A binder for this site faces a problem of mixed chemistry: it must cover helices that expose leucine, methionine and small alanines while also accommodating nearby charged side chains. The target is a bacterial extradiol ring-cleavage dioxygenase LigAB LigA subunit domain-containing protein, and the binder is a nanobody of 126 residues.

Target sequence: MSQYQLSRLLRDIARDAETARRCHTELPAVLENYNLDEAEKDAVKNWSIPALYDMGINPLLLLTSSMAMGTDIRAYSAALKEKRSS

Starting nanobody: QVQLVESGGGLVQAGGSLRLSCAASGRTSSINVMGWFRQAPGKEREIVGAIDISDGFAYYADSVRGRVTISRDYAQNTVYLQMNSLKPEDTAVYYCAALVPVNYPGESYKVYRYYWGQGTQVTVSS

The predicted pose of the binder on its target:
């Protein structure tokens, strides 16, 4: 059970640009500090906003970590809009 | 380095309106997104909305959609949050945030750093 751990990772990303950078350049090393299952690791590796949303990540946390990782706010809005309409 | 100062908070009756301001100073030309967040006592901070500085696209949280508008004033590097139909549940400290890109030599990806203001209190009485 690692939803708490996934949320902790996303909080660290949102508050620390160096952590966000390391998620782009050395993600496996970053993930060693978190107890995530394989689905969670895949969602982070691909930065799949729909998958992270389906895992129950708090909407504020999903937004702030996605922005910190470089996600365009328009793309973020579109990804969530499709979840609502499907 | 970016500094953000919120203002315009105060006490307002339920059903009323209030306009918050966030003045940015420092290296403001690098700001890509500005946003409004809030935190009620004993609760986690939550998103109110955000605006892309380059084109004015605004995103609003579902809990406030239809009741708030984010706007900007280019000349003063200021972002506003207009809040209408206020409810006691809107009572919180409201924070402004700005996203500034962090450049890493030789890489094509982008990451952003958040800068936060100190907050302004909004209290909505019944």
């Amino acid at each position: 059970m690692s939803q708490y751990q996934l949320s902790r990772l996303l909080r660290d990303i949102a508050r620390d640009a160096e952590t966000a950078r390391r998620c782009h350049t050395e993600l496996p090393a970053v993930l060693e500090n978190y107890n995530l299952d394989e689905a969670e690791k895949d969602a982070v590796k691909n930065w799949s906003i729909p998958a992270l949303y389906d895992m129950g990540i708090n909407p504020l946390l999903l937004l702030t970590s996605s922005m910190a990782m470089g996600t365009d706010i328009r793309a973020y809005s579109a990804a969530l809009k499709e979840k609502r309409s499907s | 380095q970016v500094q953000l100062v919120e203002s315009g908070g105060g006490l307002v009756q339920a059903g009323g309106s209030l306009r918050l301001s966030c003045a940015a100073s420092g290296r403001t030309s690098s700001i890509n997104v500005m946003g409004w967040f809030r935190q009620a006592p004993g609760k986690e901070r939550e998103i109110v909305g955000a605006i892309d500085i380059s084109d004015g696209f605004a995103y609003y949280a579902d809990s406030v959609r239809g009741r708030v508008t984010i706007s900007r004033d280019y000349a003063q590097n200021t972002v506003y949050l207009q809040m209408n139909s206020l409810k006691p549940e809107d009572t919180a400290v409201y924070y402004c945030a700005a996203l500034v890109p962090v450049n890493y030599p030789g890489e094509s990806y982008k990451v952003y750093r958040y800068y936060w203001g100190q907050g302004t209190q909004v209290t909505v009485s019944s």

All structures and binding changes here are computed predictions, not laboratory measurements. Numbering runs sequentially along each chain rather than by an antibody scheme. Every replacement is made in the reference, meaning the best design so far, which is initially the starting nanobody.

Problem: How is predicted binding affected by V111D, in the CDR3 loop?

Solution: Very negatively. The binder's Val111 rests against target Ala20, and with aspartate the complex can no longer be modelled reliably. A charge pressed against a methyl group probably gives up water without gaining a partner. Valine stays.

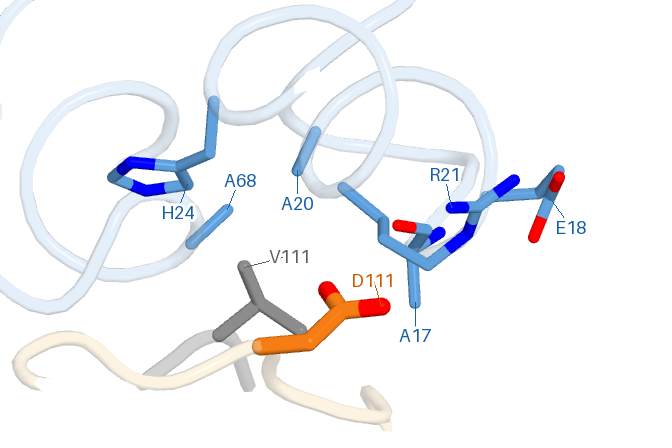
V111D laid onto the reference pose near target Ala20 and Arg21, with the old side chain gray, the new one orange and target residues blue. Here and below, any dashes link polar atoms that lie close in one sampled model; the text counts only contacts that most of the models share.

Problem: Indicate whether Y114F, in CDR3, raises, lowers or preserves predicted binding.

Solution: It preserves it, and the reference stands. The binder's Tyr114 lies against target Thr64 and Ala68 and hydrogen-bonds to the Thr64 backbone. Phenylalanine gives up that bond and touches Thr64 and Met67, so the hydroxyl appears dispensable.

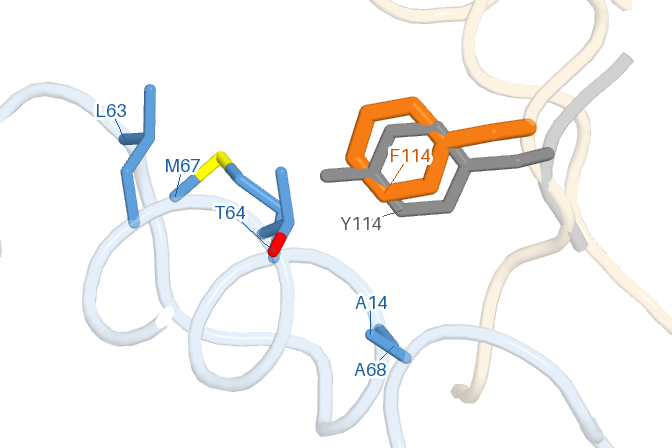
Y114F beside target Thr64, Met67 and Ala68.

Problem: Is the version with D55Y and Y59F, both in CDR2, predicted to bind better than the reference?

Solution: No, far more poorly, and both are dropped. The binder's Asp55 forms a salt bridge with target Arg74, while its Tyr59 covers target Ile73, Tyr76 and Ser77. The variant has no dependable placement. Losing the charge pair is a plausible cause, but this design cannot separate the replacements.

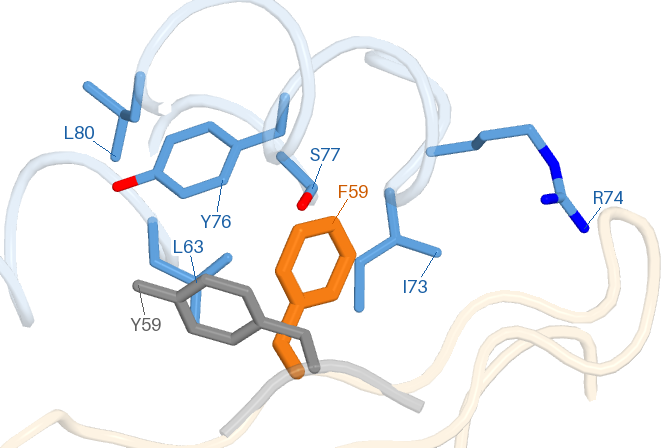
Y59F laid onto the reference pose near target Ile73, Tyr76 and Ser77.

Problem: In what direction, if any, would Y112A in CDR3 move predicted binding?

Solution: It stays put, as does the reference. Alanine loses the contact that the binder's Tyr112 makes with target Gly70 but keeps the backbone-to-backbone hydrogen bond with target Ala68. The main chain seems to matter more here than the ring.

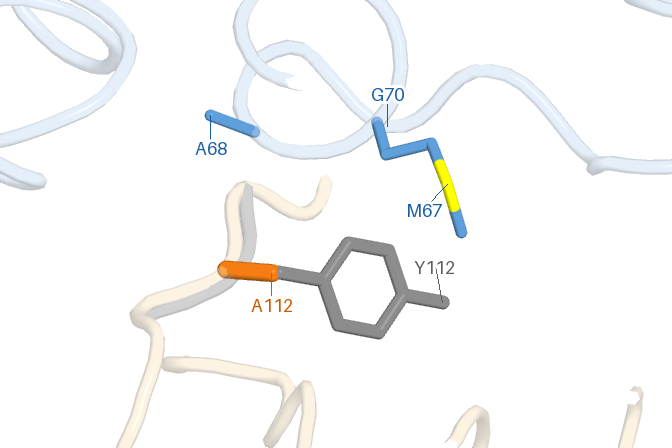
Y112A beside target Ala68 and Gly70.

Problem: What is the verdict on F57Y, in CDR2?

Solution: Neutral, with predicted binding about unchanged. The binder's Phe57 lies across target Ile73, Arg74 and Ser77. Tyrosine keeps the first two contacts, and its hydroxyl finds no hydrogen bond to the target. Phenylalanine stays.

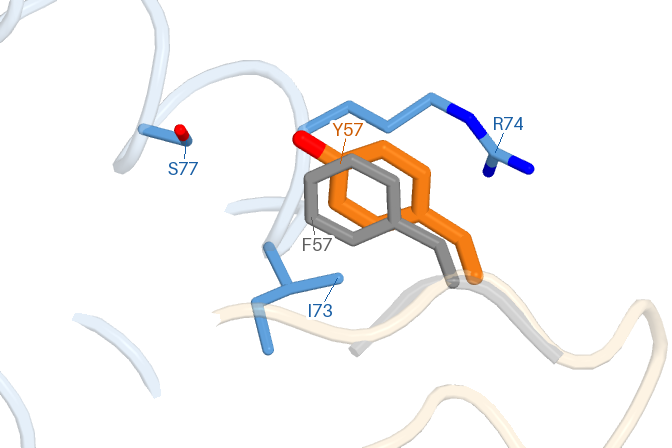
F57Y beside target Ile73, Arg74 and Ser77.

Problem: Weaker or stronger: the binder with D52F, in CDR2?

Solution: Predicted to be much weaker, so it is discarded. The binder's Asp52 sits close to target Asp72, a pairing of like charges. Phenylalanine removes the charge, yet the model cannot settle on a complex, perhaps because the ring is too bulky.

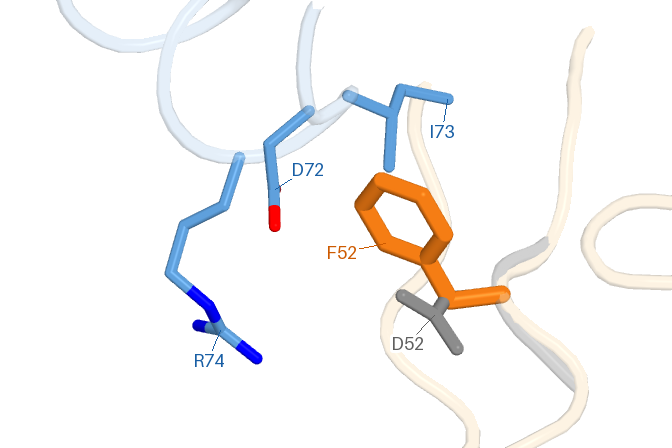
D52F laid onto the reference pose near target Asp72, Ile73 and Arg74.

Problem: How is predicted binding affected by D52S?

Solution: Positively, and this design becomes the reference. The binder's Ser52 only grazes target Ile73, so the gain probably comes from ending the repulsion with target Asp72. Unlike phenylalanine, serine does this without demanding more room.

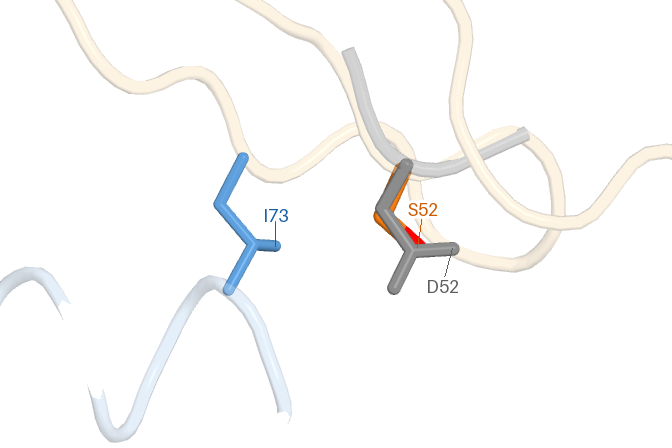
D52S beside target Ile73.

Problem: Indicate whether D55R with F57M raises, lowers or preserves predicted binding.

Solution: The pair lowers it greatly and is set aside. Arginine puts a positive charge where the binder's Asp55 pairs with target Arg74, and methionine removes the flat ring covering target Ile73, Arg74 and Ser77. No trustworthy complex emerges, and either change could be responsible.

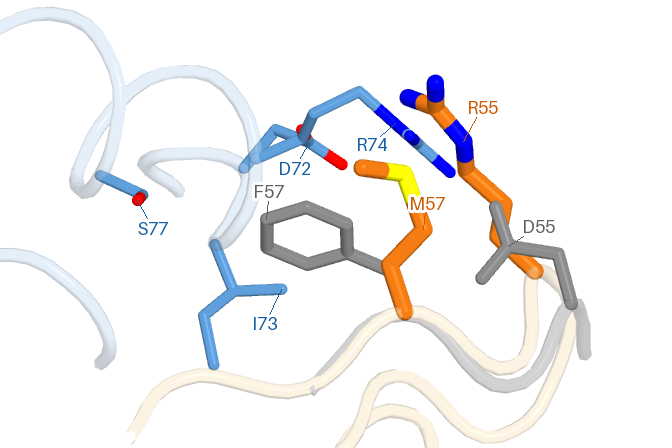
D55R and F57M laid onto the reference pose near target Ile73, Arg74 and Ser77.

Problem: Is the version with D55W and L99W predicted to bind better than the reference?

Solution: No, far more poorly, and neither is kept. One tryptophan removes the salt bridge to target Arg74, and the other replaces the binder's Leu99, in CDR3, against target Met67. The placement becomes uncertain, which could reflect lost charge, crowding or both.

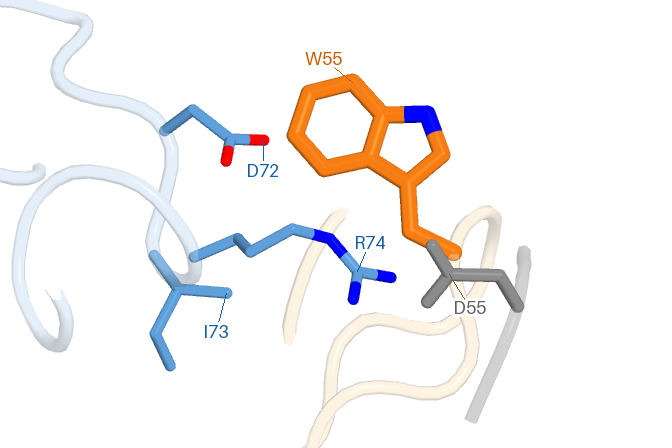
D55W laid onto the reference pose near target Asp72, Ile73 and Arg74.

Problem: In what direction, if any, would D55F alone move predicted binding?

Solution: Steeply downward, with no reliable complex, so the binder keeps Asp55. This design isolates the position: a ring does not substitute for the carboxylate facing target Arg74. Every design lacking this aspartate fares badly, suggesting that the salt bridge is an anchor.

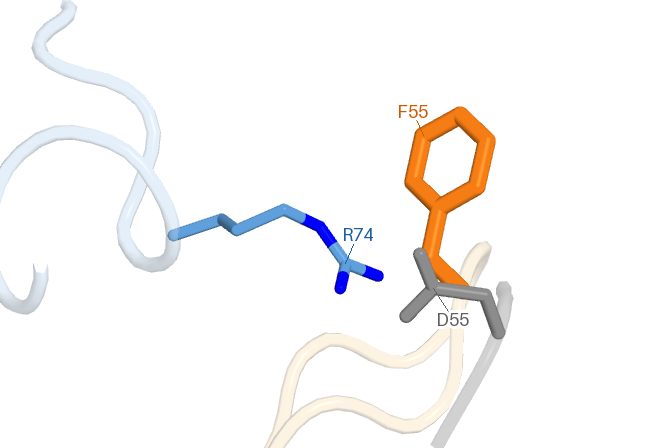
D55F laid onto the reference pose near target Arg74.

Problem: What is the verdict on Y112I?

Solution: Highly unfavourable, with much weaker predicted binding and an uncertain placement. Since alanine is tolerated, losing the ring's contact with target Gly70 is an unlikely cause. Isoleucine branches next to the main chain and may disturb the backbone hydrogen bond to target Ala68. The binder keeps Tyr112.

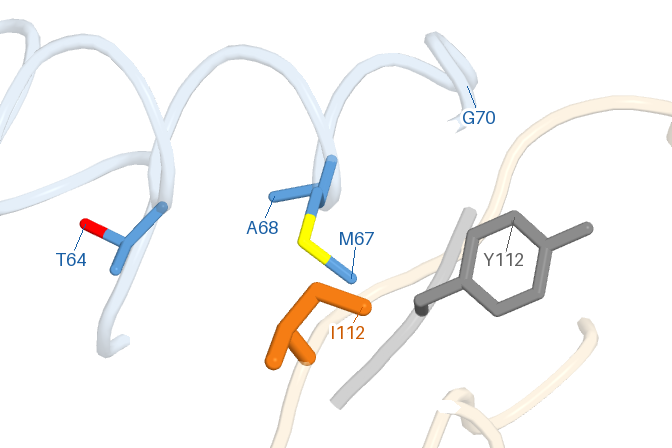
Y112I near target Met67, Ala68 and Gly70.

Problem: Weaker or stronger: the binder with S108R and Y114L, both in CDR3?

Solution: Stronger, by prediction, and both enter the reference. The binder's position 108 makes no lasting target contact as serine or arginine. Its Leu114 still touches target Thr64, without tyrosine's hydrogen bond. Elsewhere, binder Ile47 gains contacts with target Pro59 and Leu60, and binder Tyr104 with target Ala17. The interface may seat better overall, but neither replacement can be credited alone.

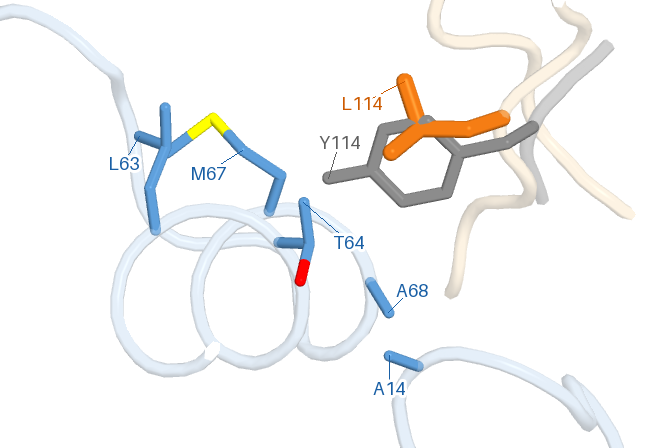
Y114L near target Thr64, Met67 and Ala68.

Problem: How is predicted binding affected by K110R, in CDR3?

Solution: It isn't, really, so lysine stays. Both side chains are positive and only brush target His24, Met69 and Gly70. The binder's Tyr104 loses a contact with target Glu18 at no evident cost.

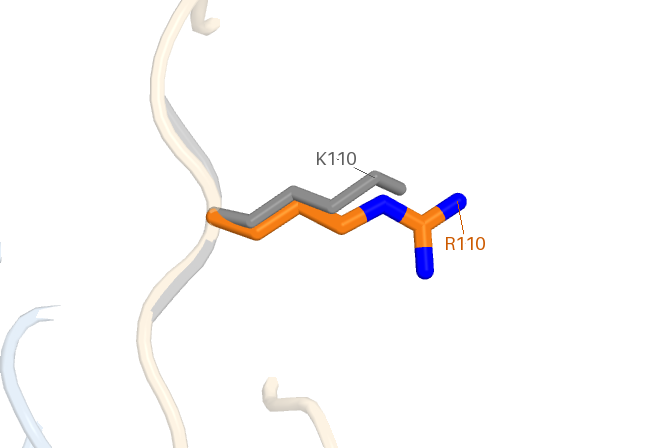
K110R, with no target residue close enough to be drawn.

Problem: Indicate whether V111L raises, lowers or preserves predicted binding.

Solution: It lowers it sharply and is rejected. The binder's Val111 now fits against target Ala20 and Arg21, and leucine leaves no convincing complex. With aspartate also unsuitable, this spot appears to need valine's compact shape as well as its nonpolar character.

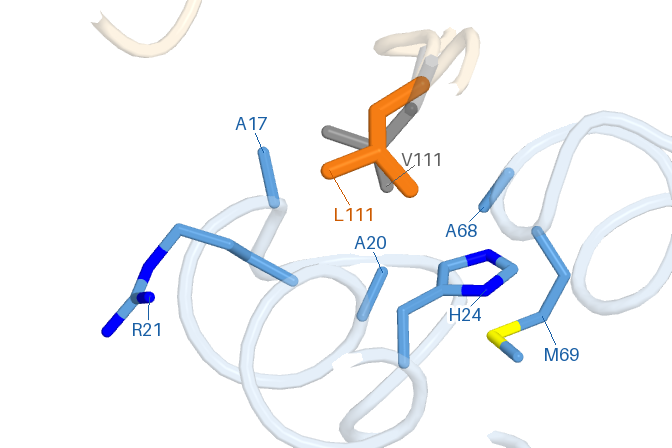
V111L near target Ala20, Arg21 and His24.

Problem: Is the version with F57W and L114M predicted to bind better than the reference?

Solution: No, it is a poorer binder and is not kept. The binder's Trp57 retains target Ile73 and Arg74 but loses Ser77, and its Met114 trades target Thr64 for Met67. Binder Ile47 also loses target Pro59 and Leu60, and binder Tyr59 loses target Ile73. These wider losses suggest a looser fit, though either replacement might cause it.

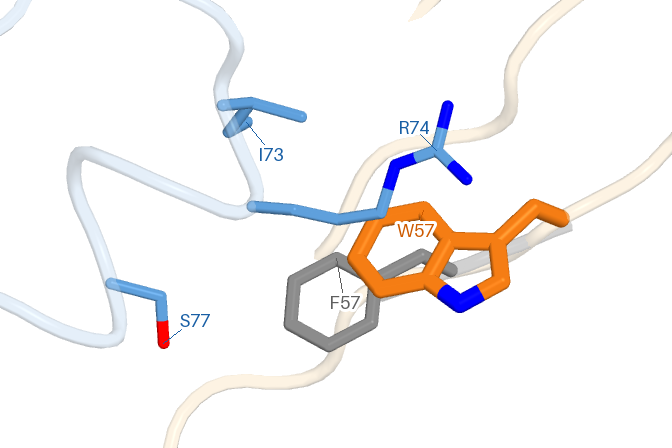
F57W beside target Ile73, Arg74 and Ser77.

Problem: In what direction, if any, would L99A move predicted binding?

Solution: Upward, and this design becomes the reference. The binder's Ala99 still touches target Met67, which binder Val33 and Leu114 now reach too, while binder Ser52 settles against target Ile73. In exchange, binder Tyr59 loses target Ile73, and binder Tyr104 loses target Ala17 and Glu18. The smaller side chain probably lets its neighbours close around the methionine.

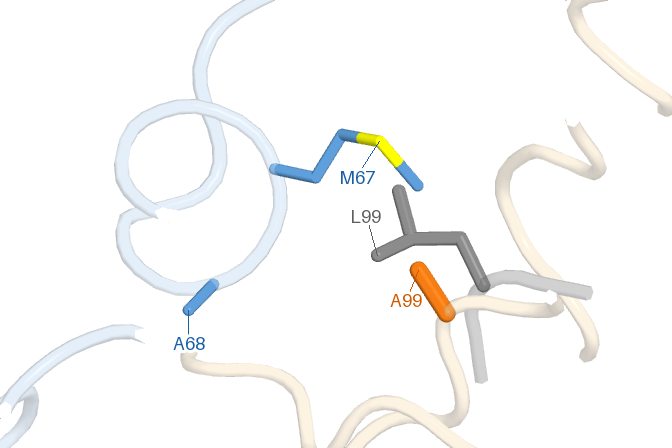
L99A beside target Met67 and Ala68.

Problem: What is the verdict on I51V, in CDR2?

Solution: Neutral, with predicted binding much the same. Either side chain only skims target Ile73, so removing one carbon changes little at the interface. The binder keeps Ile51.

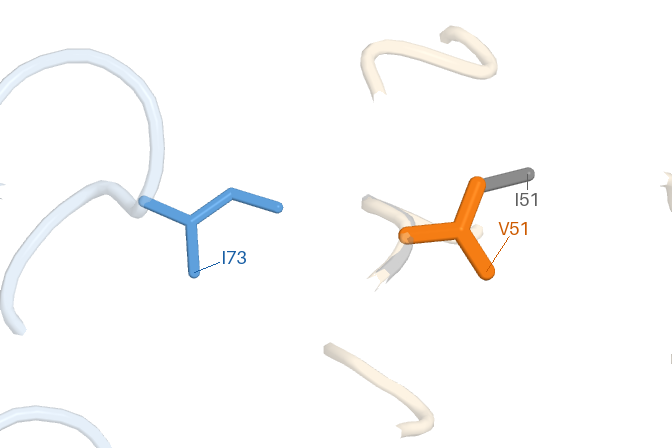
I51V near target Ile73.

Problem: Weaker or stronger: the binder with Y59R and, in CDR3, Y109F?

Solution: Predicted to be far weaker, and both are dropped. The binder's Tyr59 lies against target Tyr76 and Ser77, and its Tyr109 against target His24 and Thr25. The variant cannot be placed with confidence. Arginine may be repelled by target Lys81 and Arg84, but the hydroxyl lost at 109 cannot be excluded.

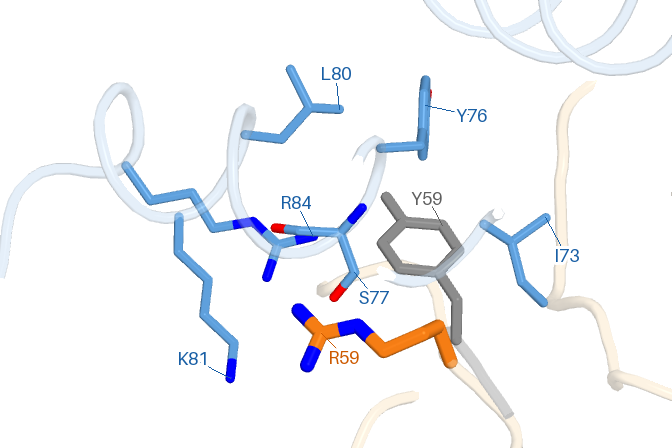
Y59R laid onto the reference pose near target Tyr76, Ser77, Lys81 and Arg84.

Problem: How is predicted binding affected by Y59H?

Solution: Hardly at all, so tyrosine stays. The binder's His59 keeps the contacts with target Tyr76 and Ser77 and adds a hydrogen bond to Ser77. A new bond need not bring a gain, perhaps because it merely replaces one with water.

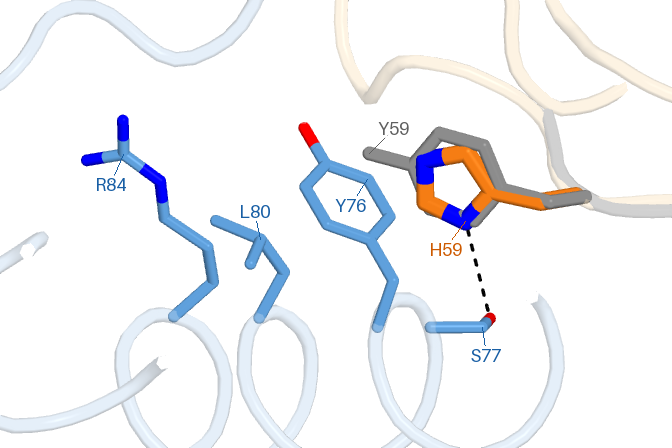
Y59H beside target Tyr76 and Ser77.

The best design overall carries D52S, L99A, S108R and Y114L. It is predicted to bind far better than the starting nanobody, with a confidently modelled interface.

Final nanobody: QVQLVESGGGLVQAGGSLRLSCAASGRTSSINVMGWFRQAPGKEREIVGAISISDGFAYYADSVRGRVTISRDYAQNTVYLQMNSLKPEDTAVYYCAAAVPVNYPGERYKVYRLYWGQGTQVTVSS

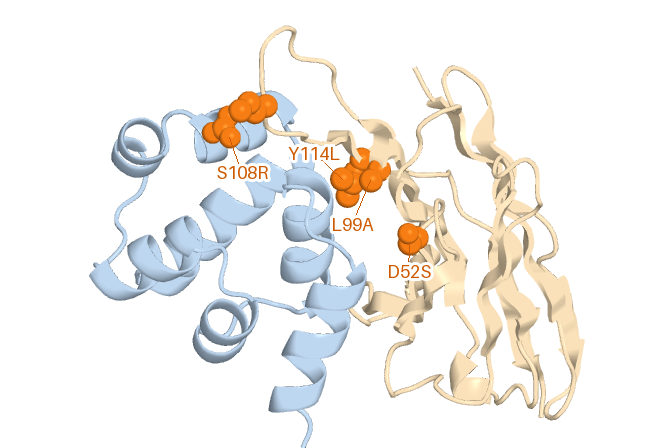
The final complex, with the target pale blue, the binder pale orange and the side chains that differ from the start as orange spheres.

The predictions favor a binder that covers this target's nonpolar patch closely. Binder Phe37, Ile47 and Trp116 lie over the stretch from target Pro59 to Thr64, while Val33, Ala99 and Leu114 surround target Met67. Binder Glu107 and Asp62 pair with target Arg21 and Arg84, though these contacts go untested.

In CDR2, the predictions favor aspartate at 55 for target Arg74, a small neutral residue at 52, phenylalanine or tyrosine at 57, and tyrosine or histidine at 59. In CDR3, they favor alanine over leucine at 99, valine at 111, a backbone at 112 free to bond with target Ala68, and a nonpolar contact at 114, where no hydroxyl is needed. They disfavor giving up the Arg74 salt bridge, placing an acid or a bulky ring at 52, adding charge or length at 111, and putting isoleucine at 112.